Designing an antibody Fv against Arabidopsis MKP1

A cysteine sits on a strand of MKP1, a protein-tyrosine phosphatase from Arabidopsis thaliana, offering a small nonpolar surface among mostly polar and charged neighbours. MKP1 is our target, and the binder is an antibody Fv. All structures and binding effects described here are computed; none has been measured in a laboratory.

The target sequence is: ECSKVADHIYVGGDAVAKDKSILKNNGITHILNCVGFICPEYFKSDFCYRSLWLQDSPSEDITSILYDVFDYFEDVREQSGRIFVHCCQGVSRSTSLVIAYLMWREGQSFDDAFQYVKSARGIADPNMGFACQLLQCQKRVHA

The starting Fv is: VH: EVQLVESGGGLVQPGRSLRLSCTASGFTFSRAWMDWVRQAPGKGLEWVAEIRSSKNSYATYYAESVKGRFTISRDDSKSIVYLQMNSLRTEDTALYYCARLFYGDWYMDVWGKGTTVTVSS VL: DIQMTQSPSSVSASVGDRVTITCRASQSVSSYLNWYQQKPGKAPKLLIYYASNLQSGVPSRFSGSGSGTDFTLTISSLQPEDFASYFCQQGYSTPLTFGGGTKVEME

Predicted structure:
Amino acid sequence: ECSKVADHIYVGGDAVAKDKSILKNNGITHILNCVGFICPEYFKSDFCYRSLWLQDSPSEDITSILYDVFDYFEDVREQSGRIFVHCCQGVSRSTSLVIAYLMWREGQSFDDAFQYVKSARGIADPNMGFACQLLQCQKRVHA
Amino acid sequence: EVQLVESGGGLVQPGRSLRLSCTASGFTFSRAWMDWVRQAPGKGLEWVAEIRSSKNSYATYYAESVKGRFTISRDDSKSIVYLQMNSLRTEDTALYYCARLFYGDWYMDVWGKGTTVTVSS
Amino acid sequence: DIQMTQSPSSVSASVGDRVTITCRASQSVSSYLNWYQQKPGKAPKLLIYYASNLQSGVPSRFSGSGSGTDFTLTISSLQPEDFASYFCQQGYSTPLTFGGGTKVEME
Repeated sequence: ECSKVADHIYVGGDAVAKDKSILKNNGITHILNCVGFICPEYFKSDFCYRSLWLQDSPSEDITSILYDVFDYFEDVREQSGRIFVHCCQGVSRSTSLVIAYLMWREGQSFDDAFQYVKSARGIADPNMGFACQLLQCQKRVHA
Repeated sequence: EVQLVESGGGLVQPGRSLRLSCTASGFTFSRAWMDWVRQAPGKGLEWVAEIRSSKNSYATYYAESVKGRFTISRDDSKSIVYLQMNSLRTEDTALYYCARLFYGDWYMDVWGKGTTVTVSS
Repeated sequence: DIQMTQSPSSVSASVGDRVTITCRASQSVSSYLNWYQQKPGKAPKLLIYYASNLQSGVPSRFSGSGSGTDFTLTISSLQPEDFASYFCQQGYSTPLTFGGGTKVEME
């Protein structure tokens, strides 16, 4: 399933990532592939891709890449594009990046951003390390 | 005003090479995706090649009929897109258009006047 | 590759006529279907994008409709400047492909 979690942001797993018709029917123009070491860029000529190499591990550092990700989300929004953010299942890695973006863009607390994303995508469940990292960087992101 | 101007066409023998240029003005060239489309005499339009912006690592894509023989490139400082055509064949004879692609809905909103390439012995 | 089939290949019409051109895709292209006008010796000019959106500066007598595989370009009241060839183009999948064209000529 492909979940709209913000005006220009959609989230899903690998199953959606390899289904061009779902992506096109949702007006997707850009794809953020969180798992470039596992999932290829399935439709390179049909979408704008950016790939990250994130493990779904509590020890994976996501805070070091957040502002690059925010810049990319903003670039897509400014171009009136729609971005599909995916990992394998669309549960932890992809949803964590969107939660972080809502914290930064909208000034939401981690809890509020998480509930917002979870209301749109019920299986959203950042791993404990990602959740802790986002809580720890909340003050810095809101600055 | 937005303009694309192609040049470099001509008469060449099969197996030879030719380089087309397309000079752009009136828009932010460095952010644009640029395509080549050709039209053989009395025929329809055929997409040939595309080069994307620096934000897309200048990714290039080709029609199967030209892959391995043609190379699209760009120089953002001069606002020029190029098409290097090697190993030309008689079926490459066409009017070659340069076009700006809007990636959101995949349409070409600005076209040049074209430059003619004739490949014959 | 997605094959685009236009019909008719040509049509003879008079000023004031309603002209309808159809375009069929070999598989669904959603609404990623664009229409171009090409006059003799000139470059193509975008008329309609995303099935039904009129490009800036294009007269309102032009309209587009359809989704999936079947699309229509309509000229509600043909004008002398509308005698030209018209091409559809799918933007759903690379390689981008064009229909074979429809020539609209004076009766």

Binder residues are labelled heavy or light and numbered sequentially along each chain. Each step makes one or more replacements in the template, meaning the best design so far. The starting Fv has no reliable placement on the target, so at first there are no contacts to read.

Step 1 examines heavy S54->K, heavy K55->L and heavy A59->E, all in CDR-H2. Predicted binding stays just as poor. Moving a positive charge along the loop while adding a hydrophobic side chain and an acid yields no convincing complex, and the starting Fv remains the template.

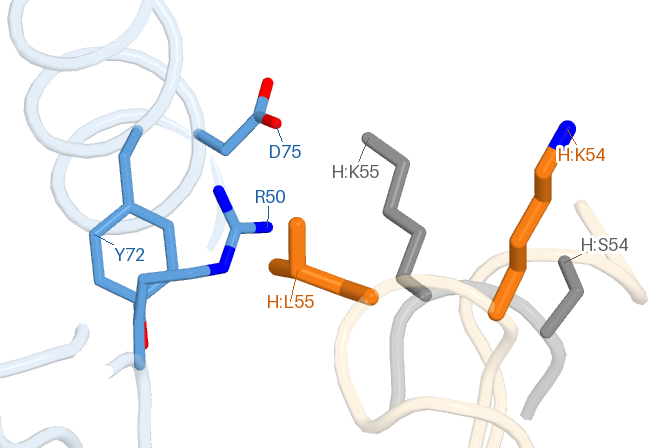
Heavy K55->L and heavy S54->K, with old side chains in gray, new ones in orange, and target R50, Y72 and D75 in blue. These views use one predicted model apiece and draw its polar contacts as dashes; the text counts only contacts that most of the models share.

Step 2 reverses a single CDR-H2 charge with heavy K55->E. This leaves predicted binding equally poor. The Fv's position is still uncertain, so there is no interface to interpret, and the lysine stays.

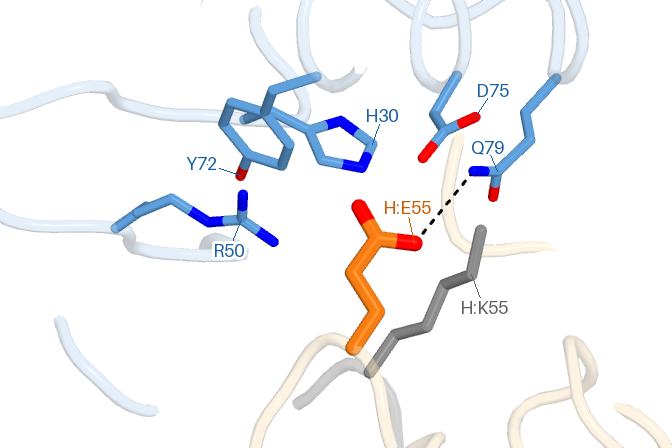
Heavy K55->E, shown with target H30, R50, Y72, D75 and Q79.

Step 3, heavy Y103->T, trades a CDR-H3 aromatic ring for a small branched side chain. The computed call is no difference. With neither design docking reliably, that says little about the ring's worth in a formed interface. Tyrosine is retained.

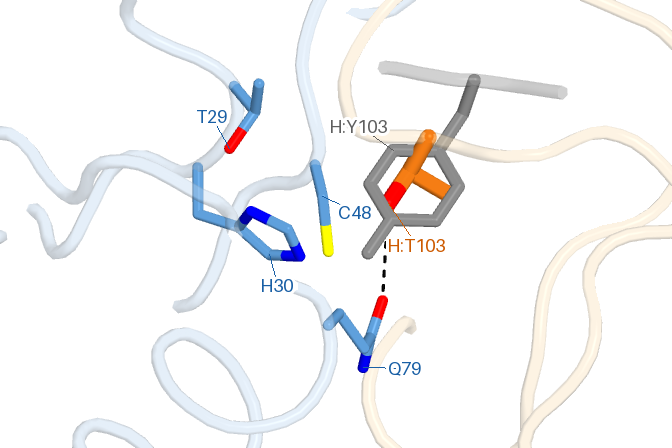
Heavy Y103->T, shown with target T29, H30, C48 and Q79.

Step 4, heavy D105->E, lengthens a CDR-H3 acid by one methylene. From the model, I expect binding to remain as poor as before. No trustworthy orientation emerges, and the replacement is dropped.

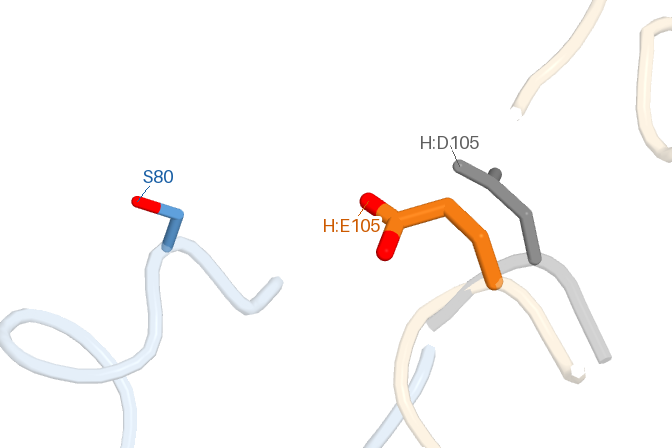
Heavy D105->E, shown with target S80.

Step 5, heavy N56->D, turns a CDR-H2 amide into a carboxylate of nearly the same shape. The variant's affinity is estimated to be higher than the template's. The Fv now takes a defined position, with heavy D56 against target C48 and neighbouring heavy K55 in a salt bridge with target D75. The new charge may help the loop settle, although touching a cysteine does not itself explain a preference for an acid. This becomes the template.

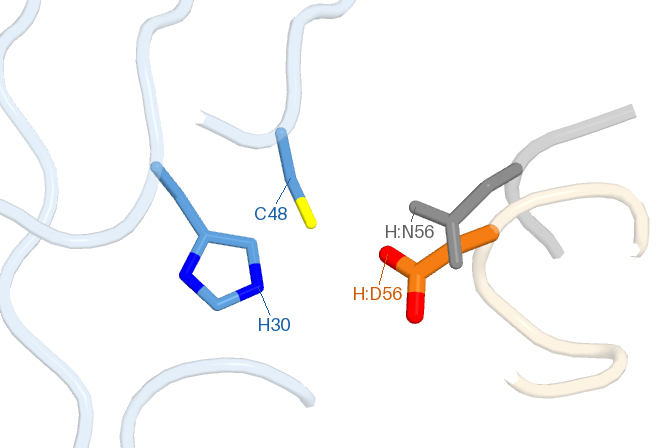
Heavy N56->D, shown with target H30 and C48.

Step 6 examines heavy D105->E with light Y32->W. The aspartate has no lasting target contact, while the CDR-L1 tyrosine lies against target K24 and hydrogen-bonds to its backbone. Predicted binding is essentially unaffected. Tryptophan keeps both interactions and extends onto target G27 and T29, and the glutamate grazes target S80. Heavy Y103 loses its packing against T29, however, which may cancel any gain. Neither replacement is kept.

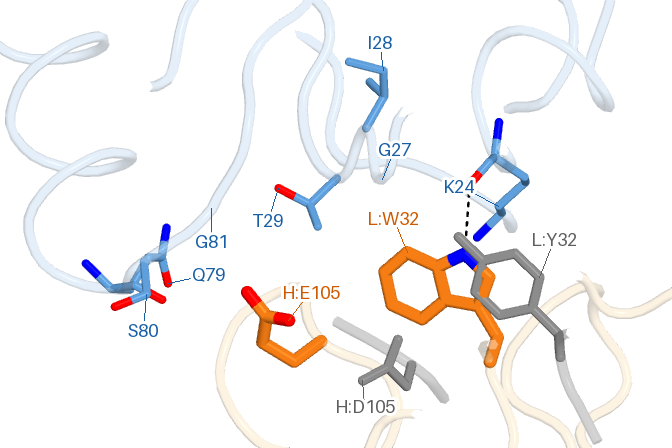
Light Y32->W and heavy D105->E, shown with target K24, G27, T29 and S80.

Step 7 makes heavy K55->R and heavy D56->N, changing the partners of target D75 and C48 respectively. The pair weakens predicted binding and is discarded. The Fv no longer docks reliably. Arginine preserves the positive charge, whereas asparagine undoes step 5, so I suspect the missing acid, though the arginine is not tested alone.

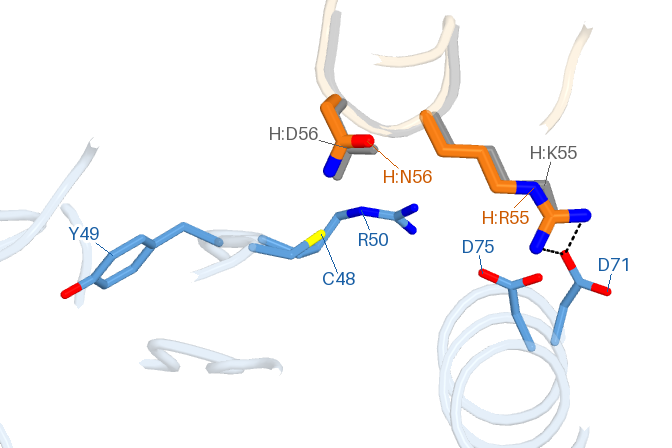
Heavy K55->R and heavy D56->N, with the old binder laid onto the new pose and target C48, R50 and D75 drawn.

Step 8 combines heavy F102->Y, heavy G104->N and heavy D105->E in CDR-H3. Of the old residues only the glycine reaches the target, brushing T29. The predicted call is better, and all three enter the template. Heavy N104 rests on target T29 and hydrogen-bonds to the backbone of Q79 and S80. The tyrosine only skims Q79, and the glutamate finds no partner. Elsewhere, light T94 shifts its hydrogen bond from the backbone of target S45 to the side chain. The asparagine is the likeliest contributor, supplying a polar side chain where there was none.

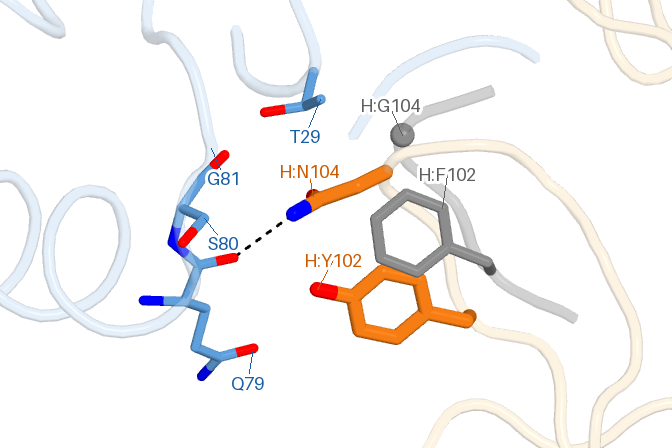
Heavy G104->N and heavy F102->Y, shown with target T29, Q79, S80 and G81.

Step 9 pairs heavy D56->E, at the contact with target C48, with heavy Y102->F, at the glancing contact with Q79. My reading of the prediction is that binding is about unchanged. Glutamate still meets C48, while phenylalanine lets go of Q79. Either acid length seems acceptable, and the tyrosine hydroxyl looks dispensable. The template stands.

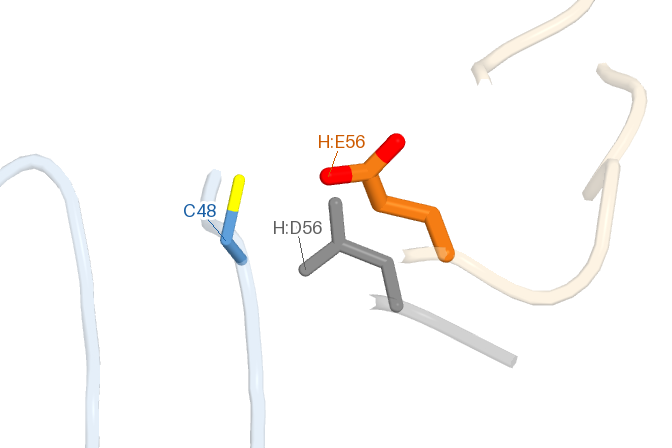
Heavy D56->E, shown with target C48.

Step 10 makes heavy Y102->F, light V29->I and light S31->N. The tyrosine skims target Q79, and neither CDR-L1 residue engages the target. Affinity is estimated to be close to that of the template, which is retained. None of the new side chains holds a contact, so these conservative changes probably have little to act on.

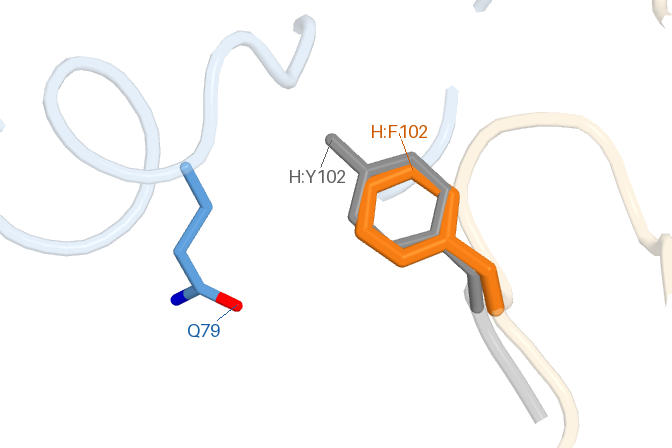
Heavy Y102->F, shown with target Q79.

Step 11 examines heavy Y102->F with light S30->N, where the old residues just reach target Q79 and N25 respectively. Modelled binding is scarcely affected. The asparagine brushes S21, K24 and N25 on a target helix, but these faint contacts apparently add little. Both replacements are set aside.

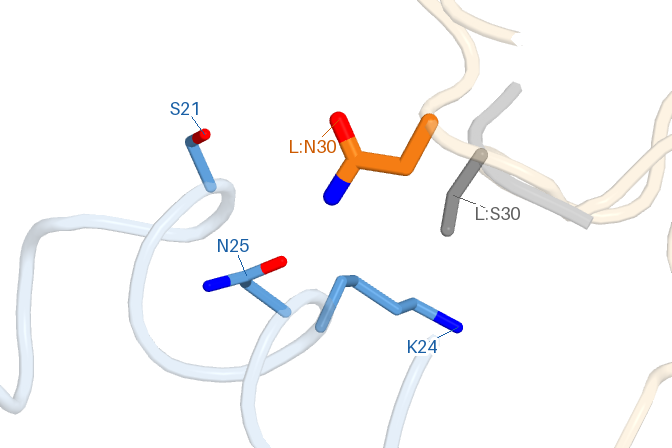
Light S30->N, shown with target S21, K24 and N25.

Step 12 brings together heavy A32->S, heavy S53->N, heavy Y102->F and light Y50->R. Beforehand only heavy Y102 touches the target, faintly, at Q79. The set strengthens predicted binding and is carried forward. The three new heavy residues make no persistent contact, but light R50 in CDR-L2 grazes target K24, and the backbone of light G91 gains a hydrogen bond to that lysine. Arginine and lysine carry like charges, so any benefit from light R50 is probably indirect, perhaps through how the light chain sits.

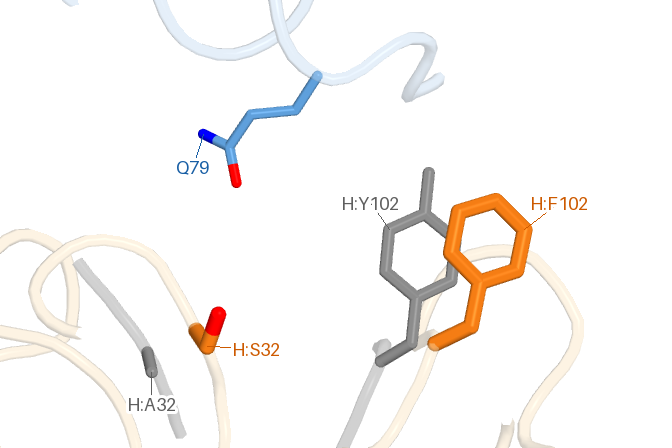
Heavy Y102->F and heavy A32->S, shown with target Q79.

Step 13 makes heavy R31->Y, heavy D56->E and light R50->Y. The heavy arginine grazes target Q79, the light one grazes K24, and the aspartate lies against C48. The computed call is worse, so the template holds. Neither tyrosine engages the target, and the bond from light G91 to K24 disappears. Glutamate keeps the C48 contact and is tolerated in step 9, which points toward the loss of one or both arginines.

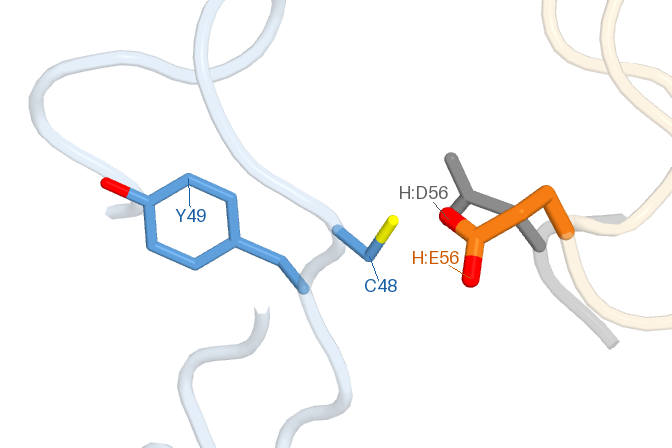
Heavy D56->E, shown with target C48 and Y49.

Step 14, heavy S57->Y, puts a ring at a CDR-H2 position with no regular target contact. On the model's evidence, I expect about the same binding. The tyrosine just reaches target R50, and the backbone of heavy K55 gains a hydrogen bond to that arginine. Meanwhile heavy W33 comes off target C48 and heavy Y103 off T29. It looks like an even trade, and it is not adopted.

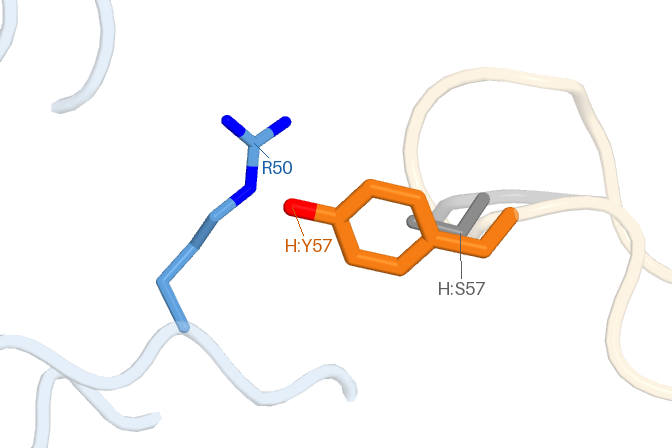
Heavy S57->Y, shown with target R50.

Step 15 combines heavy D56->E, heavy Y61->W and heavy N104->H. The aspartate meets target C48. The tyrosine, a framework residue, covers target K44 and S45 and bonds to the K44 backbone, while the asparagine holds T29 and the backbone of Q79 and S80. The variant's estimated affinity is higher than the template's, and it takes over. All three positions keep their packing partners, and histidine still bonds to the Q79 backbone. Yet the bonds to K44 and S80 go, as does one from the backbone of light Y92 to target K24. Larger rings may fit more snugly, but the contacts do not explain the gain.

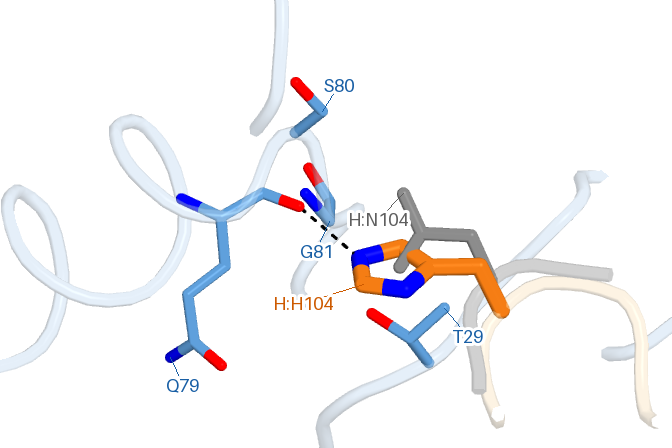
Heavy N104->H, shown with target T29, Q79, S80 and G81.

Step 16 examines heavy S54->K, heavy S57->Y and heavy A59->Y, replacing three small CDR-H2 residues that lack target partners. Predicted binding is enhanced, and all three are kept. Heavy Y59 lies against target K44, and heavy R52 gains a hydrogen bond to the K44 backbone, although light T94 loses its bond to the target S45 side chain. Heavy Y57 only brushes target R50, and heavy K54 stays free. Since heavy Y57 alone makes little difference in step 14, I favor heavy Y59 as the explanation: a ring suits the aliphatic stem of a lysine.

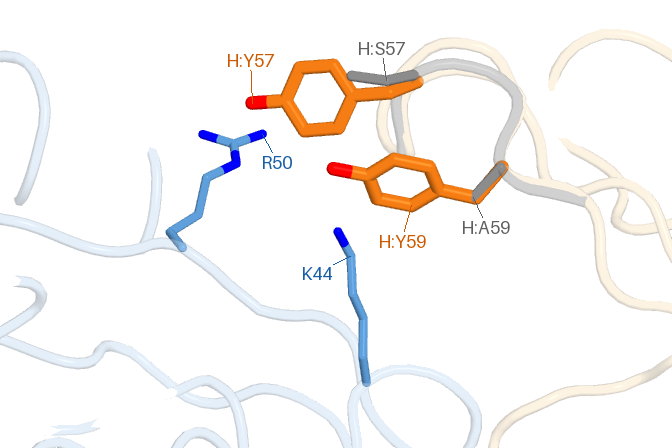
Heavy A59->Y and heavy S57->Y, shown with target K44 and R50.

Step 17, heavy R52->W, replaces a CDR-H2 arginine that hydrogen-bonds to the backbone of target K44, S45 and F47. It greatly weakens predicted binding and is rejected. Tryptophan leans on S45 and C48 but makes none of those bonds. Heavy Y59 also loses target K44, heavy Y103 its bond to Q79, and heavy H104 its packing against T29. New hydrogen bonds from heavy N53, K55 and E56 to target Q79, R50 and H30, respectively, do not compensate. I infer that the guanidinium positions the interface by donating to several carbonyls at once, which an indole cannot do.

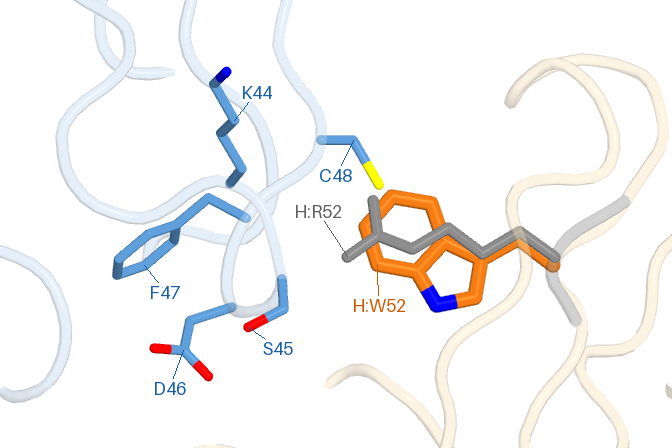
Heavy R52->W, shown with target K44, S45, D46, F47 and C48.

Step 18 makes heavy R31->G, heavy W61->Y and light R50->D. Heavy R31 by now has no stable contact, the tryptophan covers target K44 and S45, and light R50 grazes K24. The predicted call is slightly worse, and the template is unchanged. The tyrosine keeps only S45, while glycine and aspartate hold no contacts, so the acid finds no salt bridge with K24. As in step 13, light G91 loses its bond to K24 when light R50 goes. That loss or the smaller ring could account for the dip.

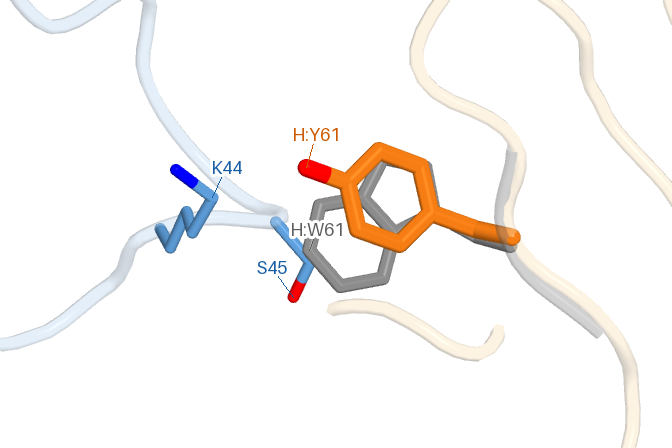
Heavy W61->Y, shown with target K44 and S45.

Step 19, light Y32->S, removes the tyrosine that lies along target K24 and bonds to its backbone. My expectation from the model is that binding hardly changes. Serine makes neither contact, but light G91 and light Y92 still engage K24 and may be enough. With tryptophan also tolerated in step 6, this position seems permissive. The template keeps its tyrosine.

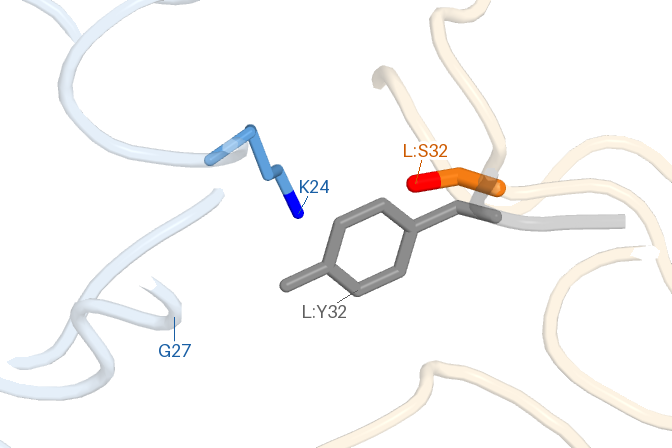
Light Y32->S, shown with target K24 and G27.

The best design overall is the one from step 16, with a confidently modelled interface and predicted binding far better than at the start. It carries heavy A32->S, S53->N, S54->K, N56->E, S57->Y, A59->Y, Y61->W, G104->H and D105->E, together with light Y50->R.

Its sequence is: VH: EVQLVESGGGLVQPGRSLRLSCTASGFTFSRSWMDWVRQAPGKGLEWVAEIRNKKEYYYTWYAESVKGRFTISRDDSKSIVYLQMNSLRTEDTALYYCARLFYHEWYMDVWGKGTTVTVSS VL: DIQMTQSPSSVSASVGDRVTITCRASQSVSSYLNWYQQKPGKAPKLLIYRASNLQSGVPSRFSGSGSGTDFTLTISSLQPEDFASYFCQQGYSTPLTFGGGTKVEME

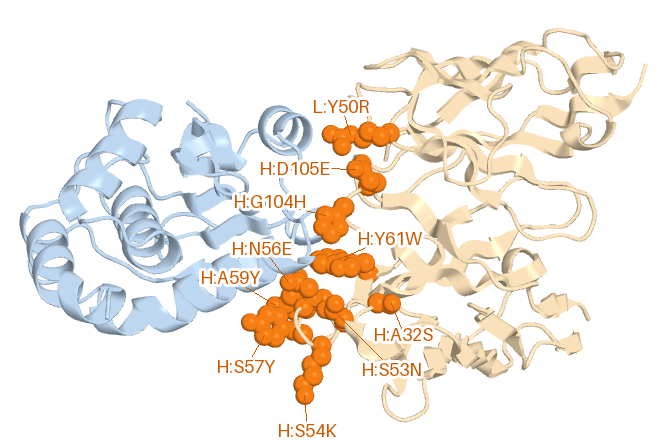
The whole final complex, with the target pale blue, the binder pale orange, and side chains that differ from the start as orange spheres.

Against this target, the predictions favor a binder that hydrogen-bonds to exposed backbone and surrounds those bonds with aromatic packing. The clearest preferences, each supported by a single replacement, are arginine at heavy 52, for the backbone of target K44, S45 and F47, and an acid at heavy 56 beside C48. Grouped replacements suggest tyrosine at heavy 59 and tryptophan at heavy 61 over target K44, asparagine or histidine at heavy 104 for T29 and the Q79 and S80 backbone, and arginine at light 50, which accompanies the bond from light G91 to target K24.

Other modelled contacts look worth preserving, though their individual value is not established. Heavy W33 and heavy Y103 flank target C48, heavy K55 pairs with D75, and heavy W106 covers D46. Light Y92 and light S93 engage the target helix around K20, light S30 bonds to N25, and light T94 bonds to S45 and D46. Heavy 102 and light 32 tolerate the alternatives tried, and merely adding glancing contacts tends to achieve little. The predictions argue against returning heavy 56 to a neutral amide and, most strongly, against trading the backbone bonds of heavy R52 for aromatic bulk.